The target is the bacterial large ribosomal subunit protein uL22.

Target sequence: MEAKAVAKNIRISPRKARLVVDMIRGKGLEEARAILKFTPHRGSAPIAKVLNSAAANAINNLDLLEDSLFVKAAYVDEGMVFKRVLPRARGRADIIRKKTSHITIIVGEKNGK

Starting minibinder sequence: MSEEAREAAYERMLEVAENMRPRVGEKTYRKFLEAIEEVKKVEFEEPEEAAGLFFRKAMEVDDEDEEEEARQ

This is the structural model for those sequences.
Amino acid sequence: MEAKAVAKNIRISPRKARLVVDMIRGKGLEEARAILKFTPHRGSAPIAKVLNSAAANAINNLDLLEDSLFVKAAYVDEGMVFKRVLPRARGRADIIRKKTSHITIIVGEKNGK
Amino acid sequence: MSEEAREAAYERMLEVAENMRPRVGEKTYRKFLEAIEEVKKVEFEEPEEAAGLFFRKAMEVDDEDEEEEARQ
């Protein structure tokens, strides 16, 4: 049995998000939470919320034990790109592209894979 | 932390770098490897702390690539 959660348009680039999800894939729930705690990016809190939502779905809907949960799958899709104008020296402006990511986390039961 | 936990953490970091290699290219991949070597020089109580330091170094490299894309 497994449970899923998705968050869309998290403010972290897909490349950075893939580093994080690759690190947590296969980890127990508490290990994954600890890794996210030490992740130095403002997007780590929304990713932790996705992990916690997947865990809550498993606990509340499937009656699974929290201690039995692990990250069975985790992946990143590209989200929206926002363009921002950054004023520079007189008569110039930079265009900054801010990428976002869609994060999917699936938790499953240890030994029940 | 134990030597077994240290080696497992380093192997996971290498696995992550290898997974990223086709996406980031050889130059950035080598910088990820350099980041792993820098992490090995630091003592940690928990493997999650080592992962955090790796992320700090690896995301700094990736920020340079993101800035270049943003200018296009």

Nothing here was measured in the laboratory: structures and binding effects alike are computational predictions.

Q: Met20, in the binder's first helix, rests against the target's Arg15, Arg18 and Leu19. Does Met20→Val weaken the predicted interaction?

A: Yes, greatly, and the starting design remains the parent. The variant has no reliable modelled pose. Valine may be too short to reach these neighbours, and its branching suits a helix poorly.

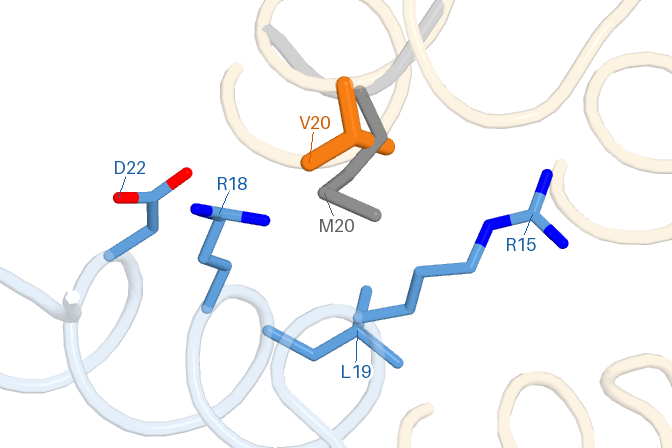
Met20→Val overlaid near target Arg15, Arg18, Leu19 and Asp22, with the old side chain gray, the new one orange and target residues blue. These views use one predicted model apiece and draw its polar contacts as dashes; the text goes by what most predictions agree on, which may be fewer bonds.

Q: Glu49, in the binder's third helix, lies against target Phe38. Does Glu49→Asp sacrifice predicted binding strength?

A: Yes, a great deal, and no dependable complex emerges. Aspartate keeps the charge, so its shorter reach or weaker preference for helices is the likelier cause.

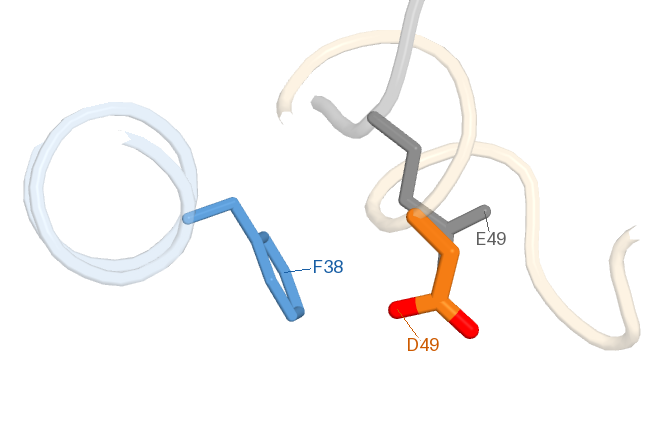
Glu49→Asp beside target Phe38.

Q: The binder's neighbouring Glu48 touches target Ala34, Ile35 and Phe38, close to the similarly charged Glu31. Is Glu48→Phe a predicted improvement over the parent?

A: No, it is a large step backward, and the binder's placement becomes uncertain. The edit removes a possible repulsion, but a bulky ring may not fit here.

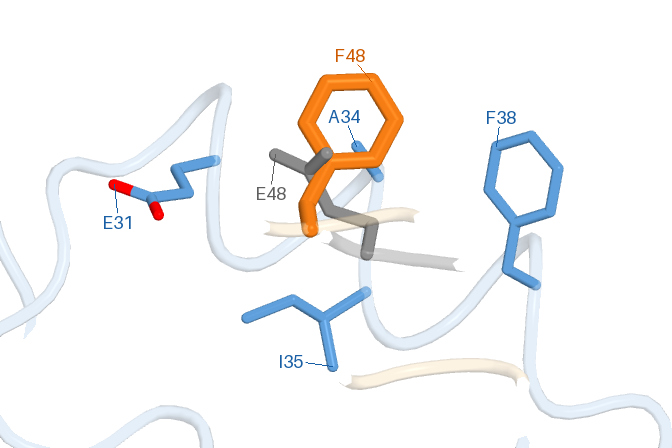
Glu48→Phe with target Glu31, Ala34, Ile35 and Phe38.

Q: Phe55, in the binder's third helix, contacts target Leu19, Val20, Met23, Ile35, Thr39 and Pro40. Is the binder expected to bind worse after Phe55→Leu?

A: No, it is predicted to bind far better, and it becomes the parent. Leucine keeps target Leu19, Val20, Met23 and Thr39, while binder Glu48, Ala51 and Ala58 gain packing against target Glu31, Ile35 and Leu19, respectively. A smaller hydrophobic side chain probably lets the whole helix settle onto this largely nonpolar patch.

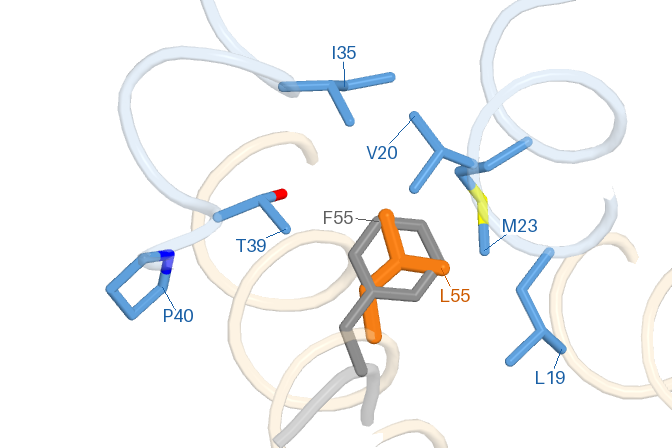
Phe55→Leu among target Leu19, Val20, Met23, Ile35, Thr39 and Pro40.

Q: Binder Glu49 still leans on target Phe38. Does Glu49→Gln weaken the modelled interaction?

A: No, it is essentially unaffected, and the parent stays. Glutamine keeps the contact. Taken with the aspartate variant, this suggests that length matters more here than charge.

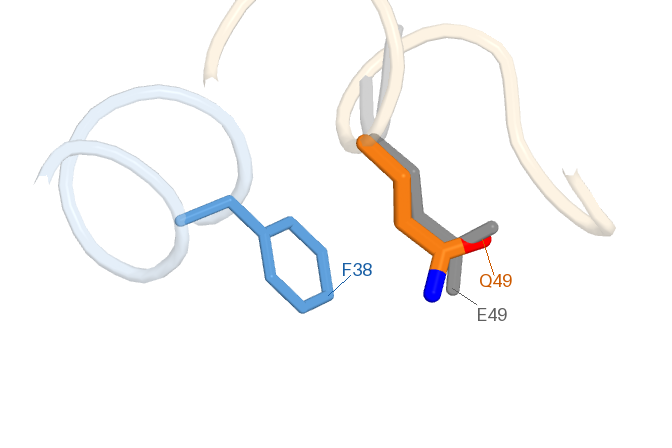
Glu49→Gln beside target Phe38.

Q: Binder Glu48 meets target Glu31, Ala34, Ile35 and Phe38, while binder Leu55 covers target Leu19, Val20, Met23 and Thr39. Does Glu48→Tyr/Leu55→Gln sacrifice computed binding strength?

A: Yes, heavily, leaving no trustworthy pose. A ring at 48 or a polar amide on the nonpolar patch could each be responsible.

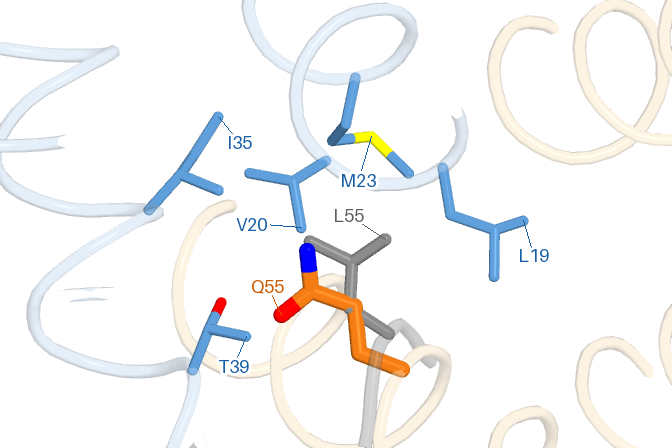
Leu55→Gln overlaid near target Leu19, Val20, Met23, Ile35 and Thr39.

Q: Asn19, in the binder's first helix, only grazes target Asp22. Does Asn19→His improve on the parent's predicted binding?

A: No, it is on par and is not kept. Histidine brushes target Asp22 and Arg25, apparently too lightly to matter.

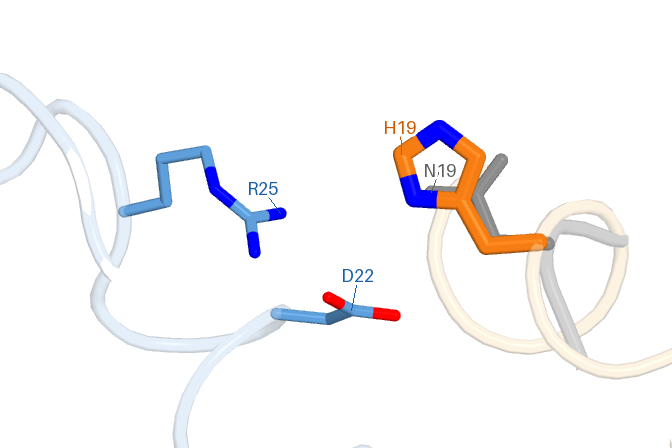
Asn19→His near target Asp22 and Arg25.

Q: In the parent, binder Met20 touches target Arg15 and Leu19. Is predicted binding worse after Met20→Trp?

A: Yes, it is worse. Tryptophan keeps both contacts, reaches target Arg18 and hydrogen-bonds to target Asp22, and binder Asp65 pairs with target Arg15. However, binder Val16 and Ala58 lose target Leu19, and binder Arg23 stops packing against target Arg18. The large ring may gain its contacts by displacing its neighbours.

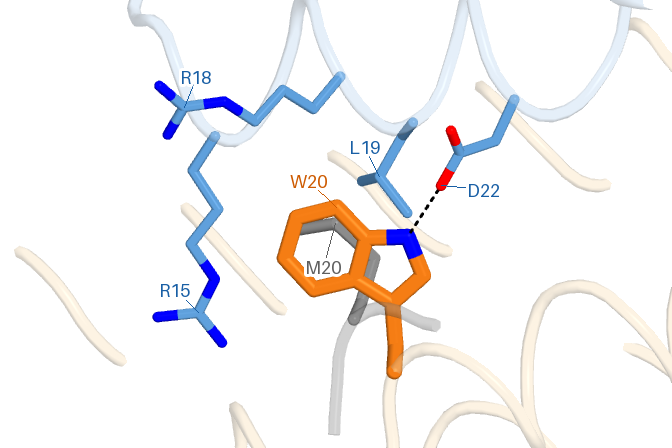
Met20→Trp with target Arg15, Arg18, Leu19 and Asp22.

Q: Arg23, in the binder's first helix, lies against the likewise positive target Arg18, and binder Glu48 touches target Glu31, Ala34, Ile35 and Phe38. Does Arg23→Asp/Glu48→Val weaken the predicted interaction?

A: No, it hardly changes, and the parent stays. Asp23 forms a salt bridge with target Arg18, and Val48 keeps the old contacts except Glu31. Binder Ala51 and Leu55 lose target Ile35 and Val20, respectively, so gains and losses may cancel.

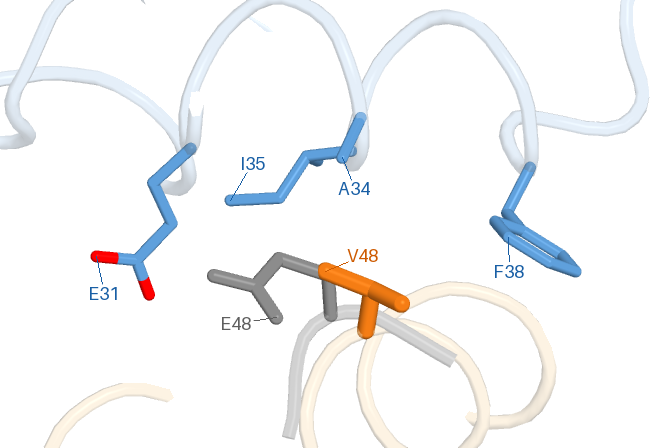
Glu48→Val with target Glu31, Ala34, Ile35 and Phe38.

Q: Arg12, in the binder's first helix, hydrogen-bonds to the target backbone at Asp22, Met23 and Arg25. Arg56, in its third helix, touches target Pro40. Does Arg12→Ile/Arg56→Trp sacrifice predicted strength?

A: Yes, a large amount. Ile12 loses the hydrogen bonds and only skims target Met23 and Lys27, while Trp56 still meets Pro40. The lost contacts may contribute, but neither edit is tested alone.

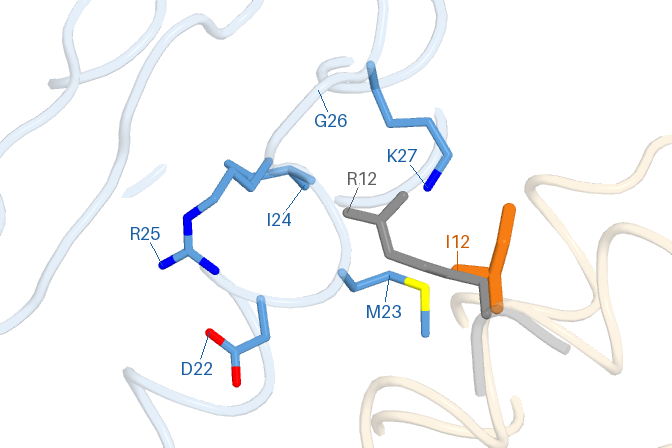
Arg12→Ile beside the target stretch from Asp22 to Lys27.

Q: Binder Arg23 contacts target Arg18, and Met59, in the binder's third helix, contacts target Lys16, Val20 and His41. Is Arg23→Ala/Met59→Thr a predicted improvement?

A: No, it is a long step backward. The binder is modelled in a different pose, with Ala23 against target Arg15 and Lys16, and Thr59 against target Arg42. Shortening both side chains may remove support for the original arrangement.

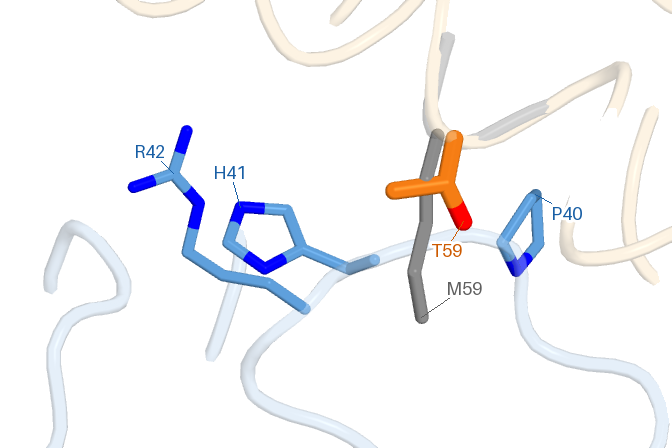
Met59→Thr overlaid near target Pro40, His41 and Arg42.

Q: Besides bonding to the target backbone, binder Arg12 rests on target Met23. Leu53, in the binder's third helix, scarcely reaches target Phe38. Is computed binding worse after Arg12→Met/Leu53→Tyr?

A: No, it is about the same, and the parent stays. Met12 keeps the packing without the hydrogen bonds, and Tyr53 makes no lasting contact. Those bonds therefore seem dispensable, perhaps provided a long side chain still covers target Met23.

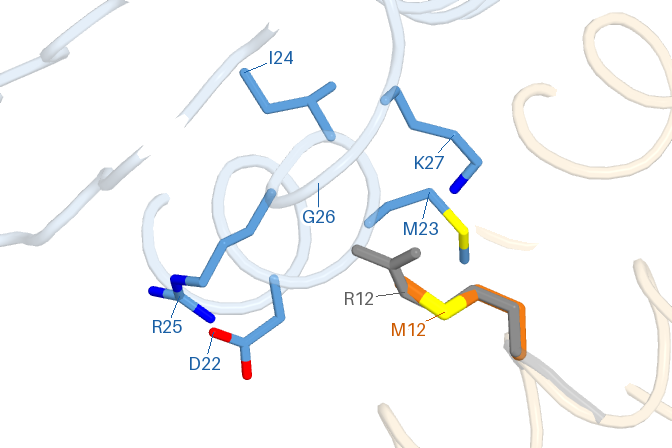
Arg12→Met beside the target stretch from Asp22 to Lys27.

Q: Val16, in the binder's first helix, touches target Leu19, Asp22 and Met23. Asp62, in its third, forms salt bridges with target Arg15 and Lys16. Does Val16→Phe/Asp62→His weaken the modelled interaction?

A: Yes, it does. Phe16 keeps the same neighbours, and His62 touches target Arg15, Lys16 and Leu19 without salt bridges. Binder Arg12 loses its hold on target Asp22 and Met23, although new contacts appear, including a bridge from binder Arg23 to target Asp22. Crowding at 16, lost charge pairing at 62, or both could be responsible.

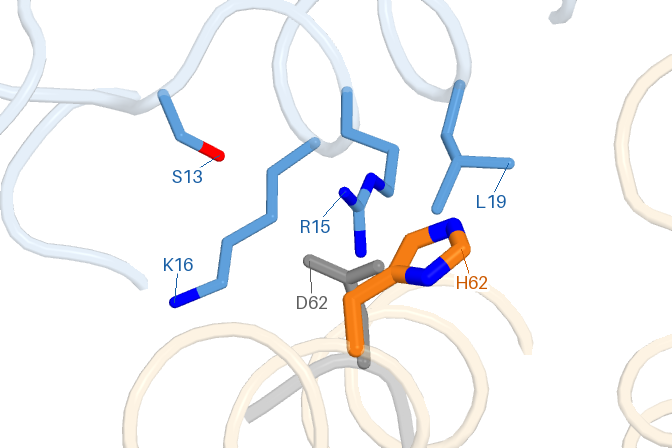
Asp62→His with target Ser13, Arg15, Lys16 and Leu19.

Q: In the binder's third helix, Arg56 touches target Pro40 and Glu66 forms a salt bridge with target Lys16. Does Arg56→Lys/Glu66→Lys sacrifice predicted binding strength?

A: No, predicted strength improves, and this variant becomes the parent. Lys56 still touches target Pro40, and binder Arg12 gains packing against target Lys27. Yet Lys66 puts a positive charge near target Lys16, which also loses its bridge to binder Asp62. The contacts do not explain the gain.

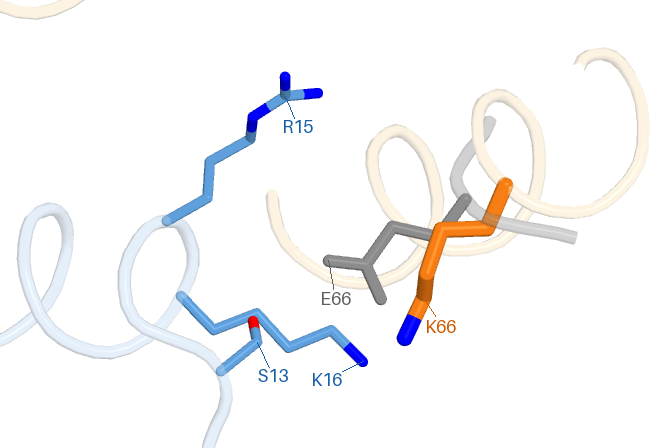
Glu66→Lys near target Ser13, Arg15 and Lys16.

Q: Asp65, in the binder's third helix, makes only glancing contact with target Arg15. Is Asp65→His a predicted improvement over the parent?

A: Yes, and it is carried forward. Histidine's own contact is just as faint, but binder Asn19 now hydrogen-bonds to target Asp22, and binder Asp62 and Glu69 form salt bridges with target Lys16 and Arg15, respectively. Some packing against target Arg15, Val20 and Lys27 is lost. The benefit is probably indirect, through rearranged polar contacts.

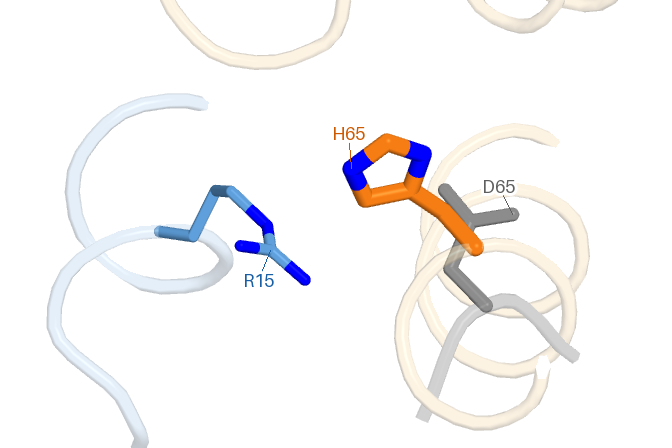
Asp65→His beside target Arg15.

Q: In the binder's third helix, Leu55 now touches target Leu19, Met23 and Thr39, and Glu69 pairs with target Arg15. Is the binder expected to bind worse after Leu55→Phe/Glu69→Val?

A: Yes, far worse, with no convincing pose. This agrees with the earlier preference for leucine at 55, though removing the salt bridge may also contribute.

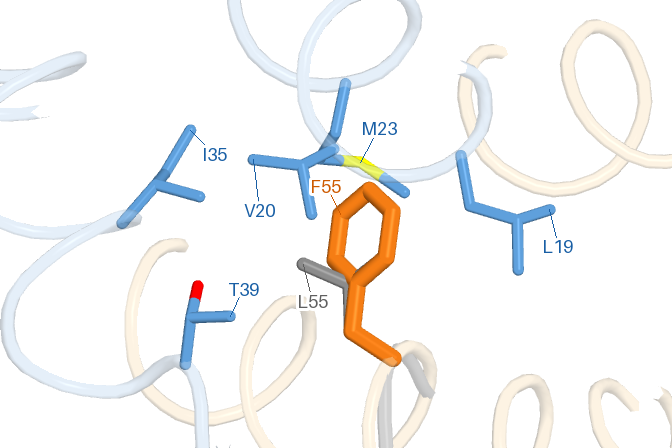
Leu55→Phe overlaid near target Leu19, Val20, Met23, Ile35 and Thr39.

Q: Binder Glu48 still sits against target Glu31, Ala34, Ile35 and Phe38. Does Glu48→Met weaken the predicted interaction?

A: Yes, severely. Methionine finds no stable contact, and binder Arg12 loses its packing against target Met23. As with phenylalanine and tyrosine, a sizeable hydrophobic side chain seems unsuitable here, for reasons the contacts leave unclear.

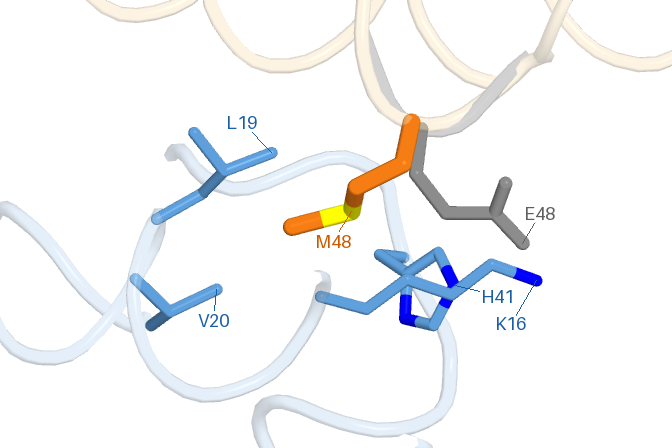
Glu48→Met in an overlay showing target Lys16, Leu19, Val20 and His41.

Q: Ala51, in the binder's third helix, nestles against target Met23 and Ile35. Does Ala51→Leu sacrifice computed binding strength?

A: Yes, by a wide margin, and the parent stays. The variant cannot be placed with confidence. The helix probably lies too close to the target here to leave room for leucine.

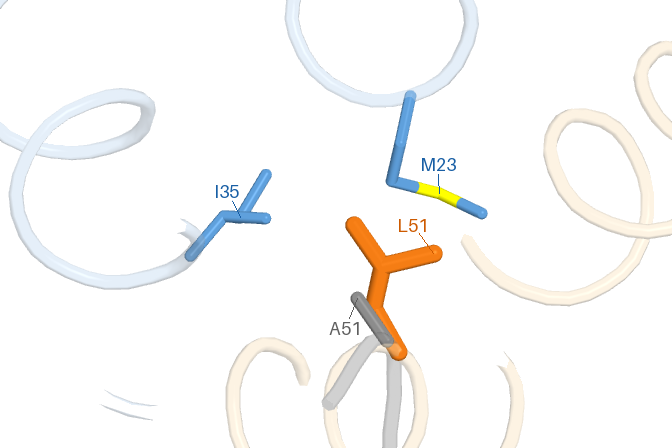
Ala51→Leu overlaid near target Met23 and Ile35.

The best design overall carries Phe55→Leu/Arg56→Lys/Asp65→His/Glu66→Lys and is predicted to bind far better than the start, with a confidently modelled interface.

Final sequence: MSEEAREAAYERMLEVAENMRPRVGEKTYRKFLEAIEEVKKVEFEEPEEAAGLFLKKAMEVDDEHKEEEARQ

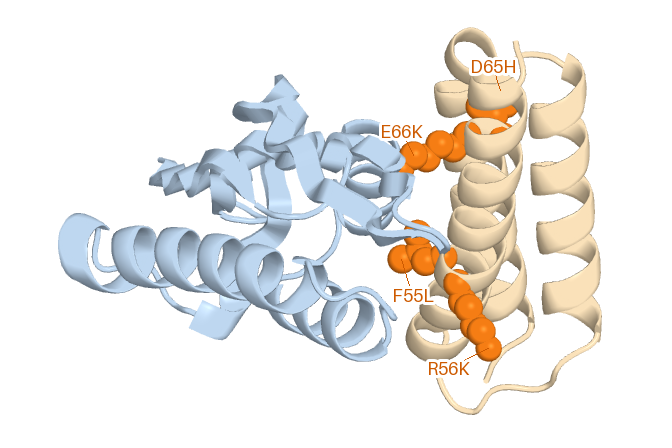
The final complex, with the target pale blue, the binder pale orange and side chains that differ from the start as orange spheres.

Against this target, the predictions favor closely fitted hydrophobic side chains over its Leu19, Met23 and Ile35. On the binder, that means leucine at 55, a small alanine at 51 and a flexible methionine at 20, supported by Val16, Phe32, Phe54, Ala58 and Met59. Beside target Phe38, binder position 49 accepts glutamate or glutamine, and 48 suits glutamate, with valine tolerated in a paired edit. Binder position 12 appears to need a long side chain that reaches target Met23.

Around this core, the favored design faces target Arg15 and Lys16 with its own Asp62, Asp63 and Glu69. More negative charge is not always better, however, since histidine at 65 and the pair of lysines at 56 and 66 improve predicted binding. The predictions argue against aromatic rings at 20, 48 and 55, methionine at 48, added bulk at 51, and shortened side chains at 20 and 49.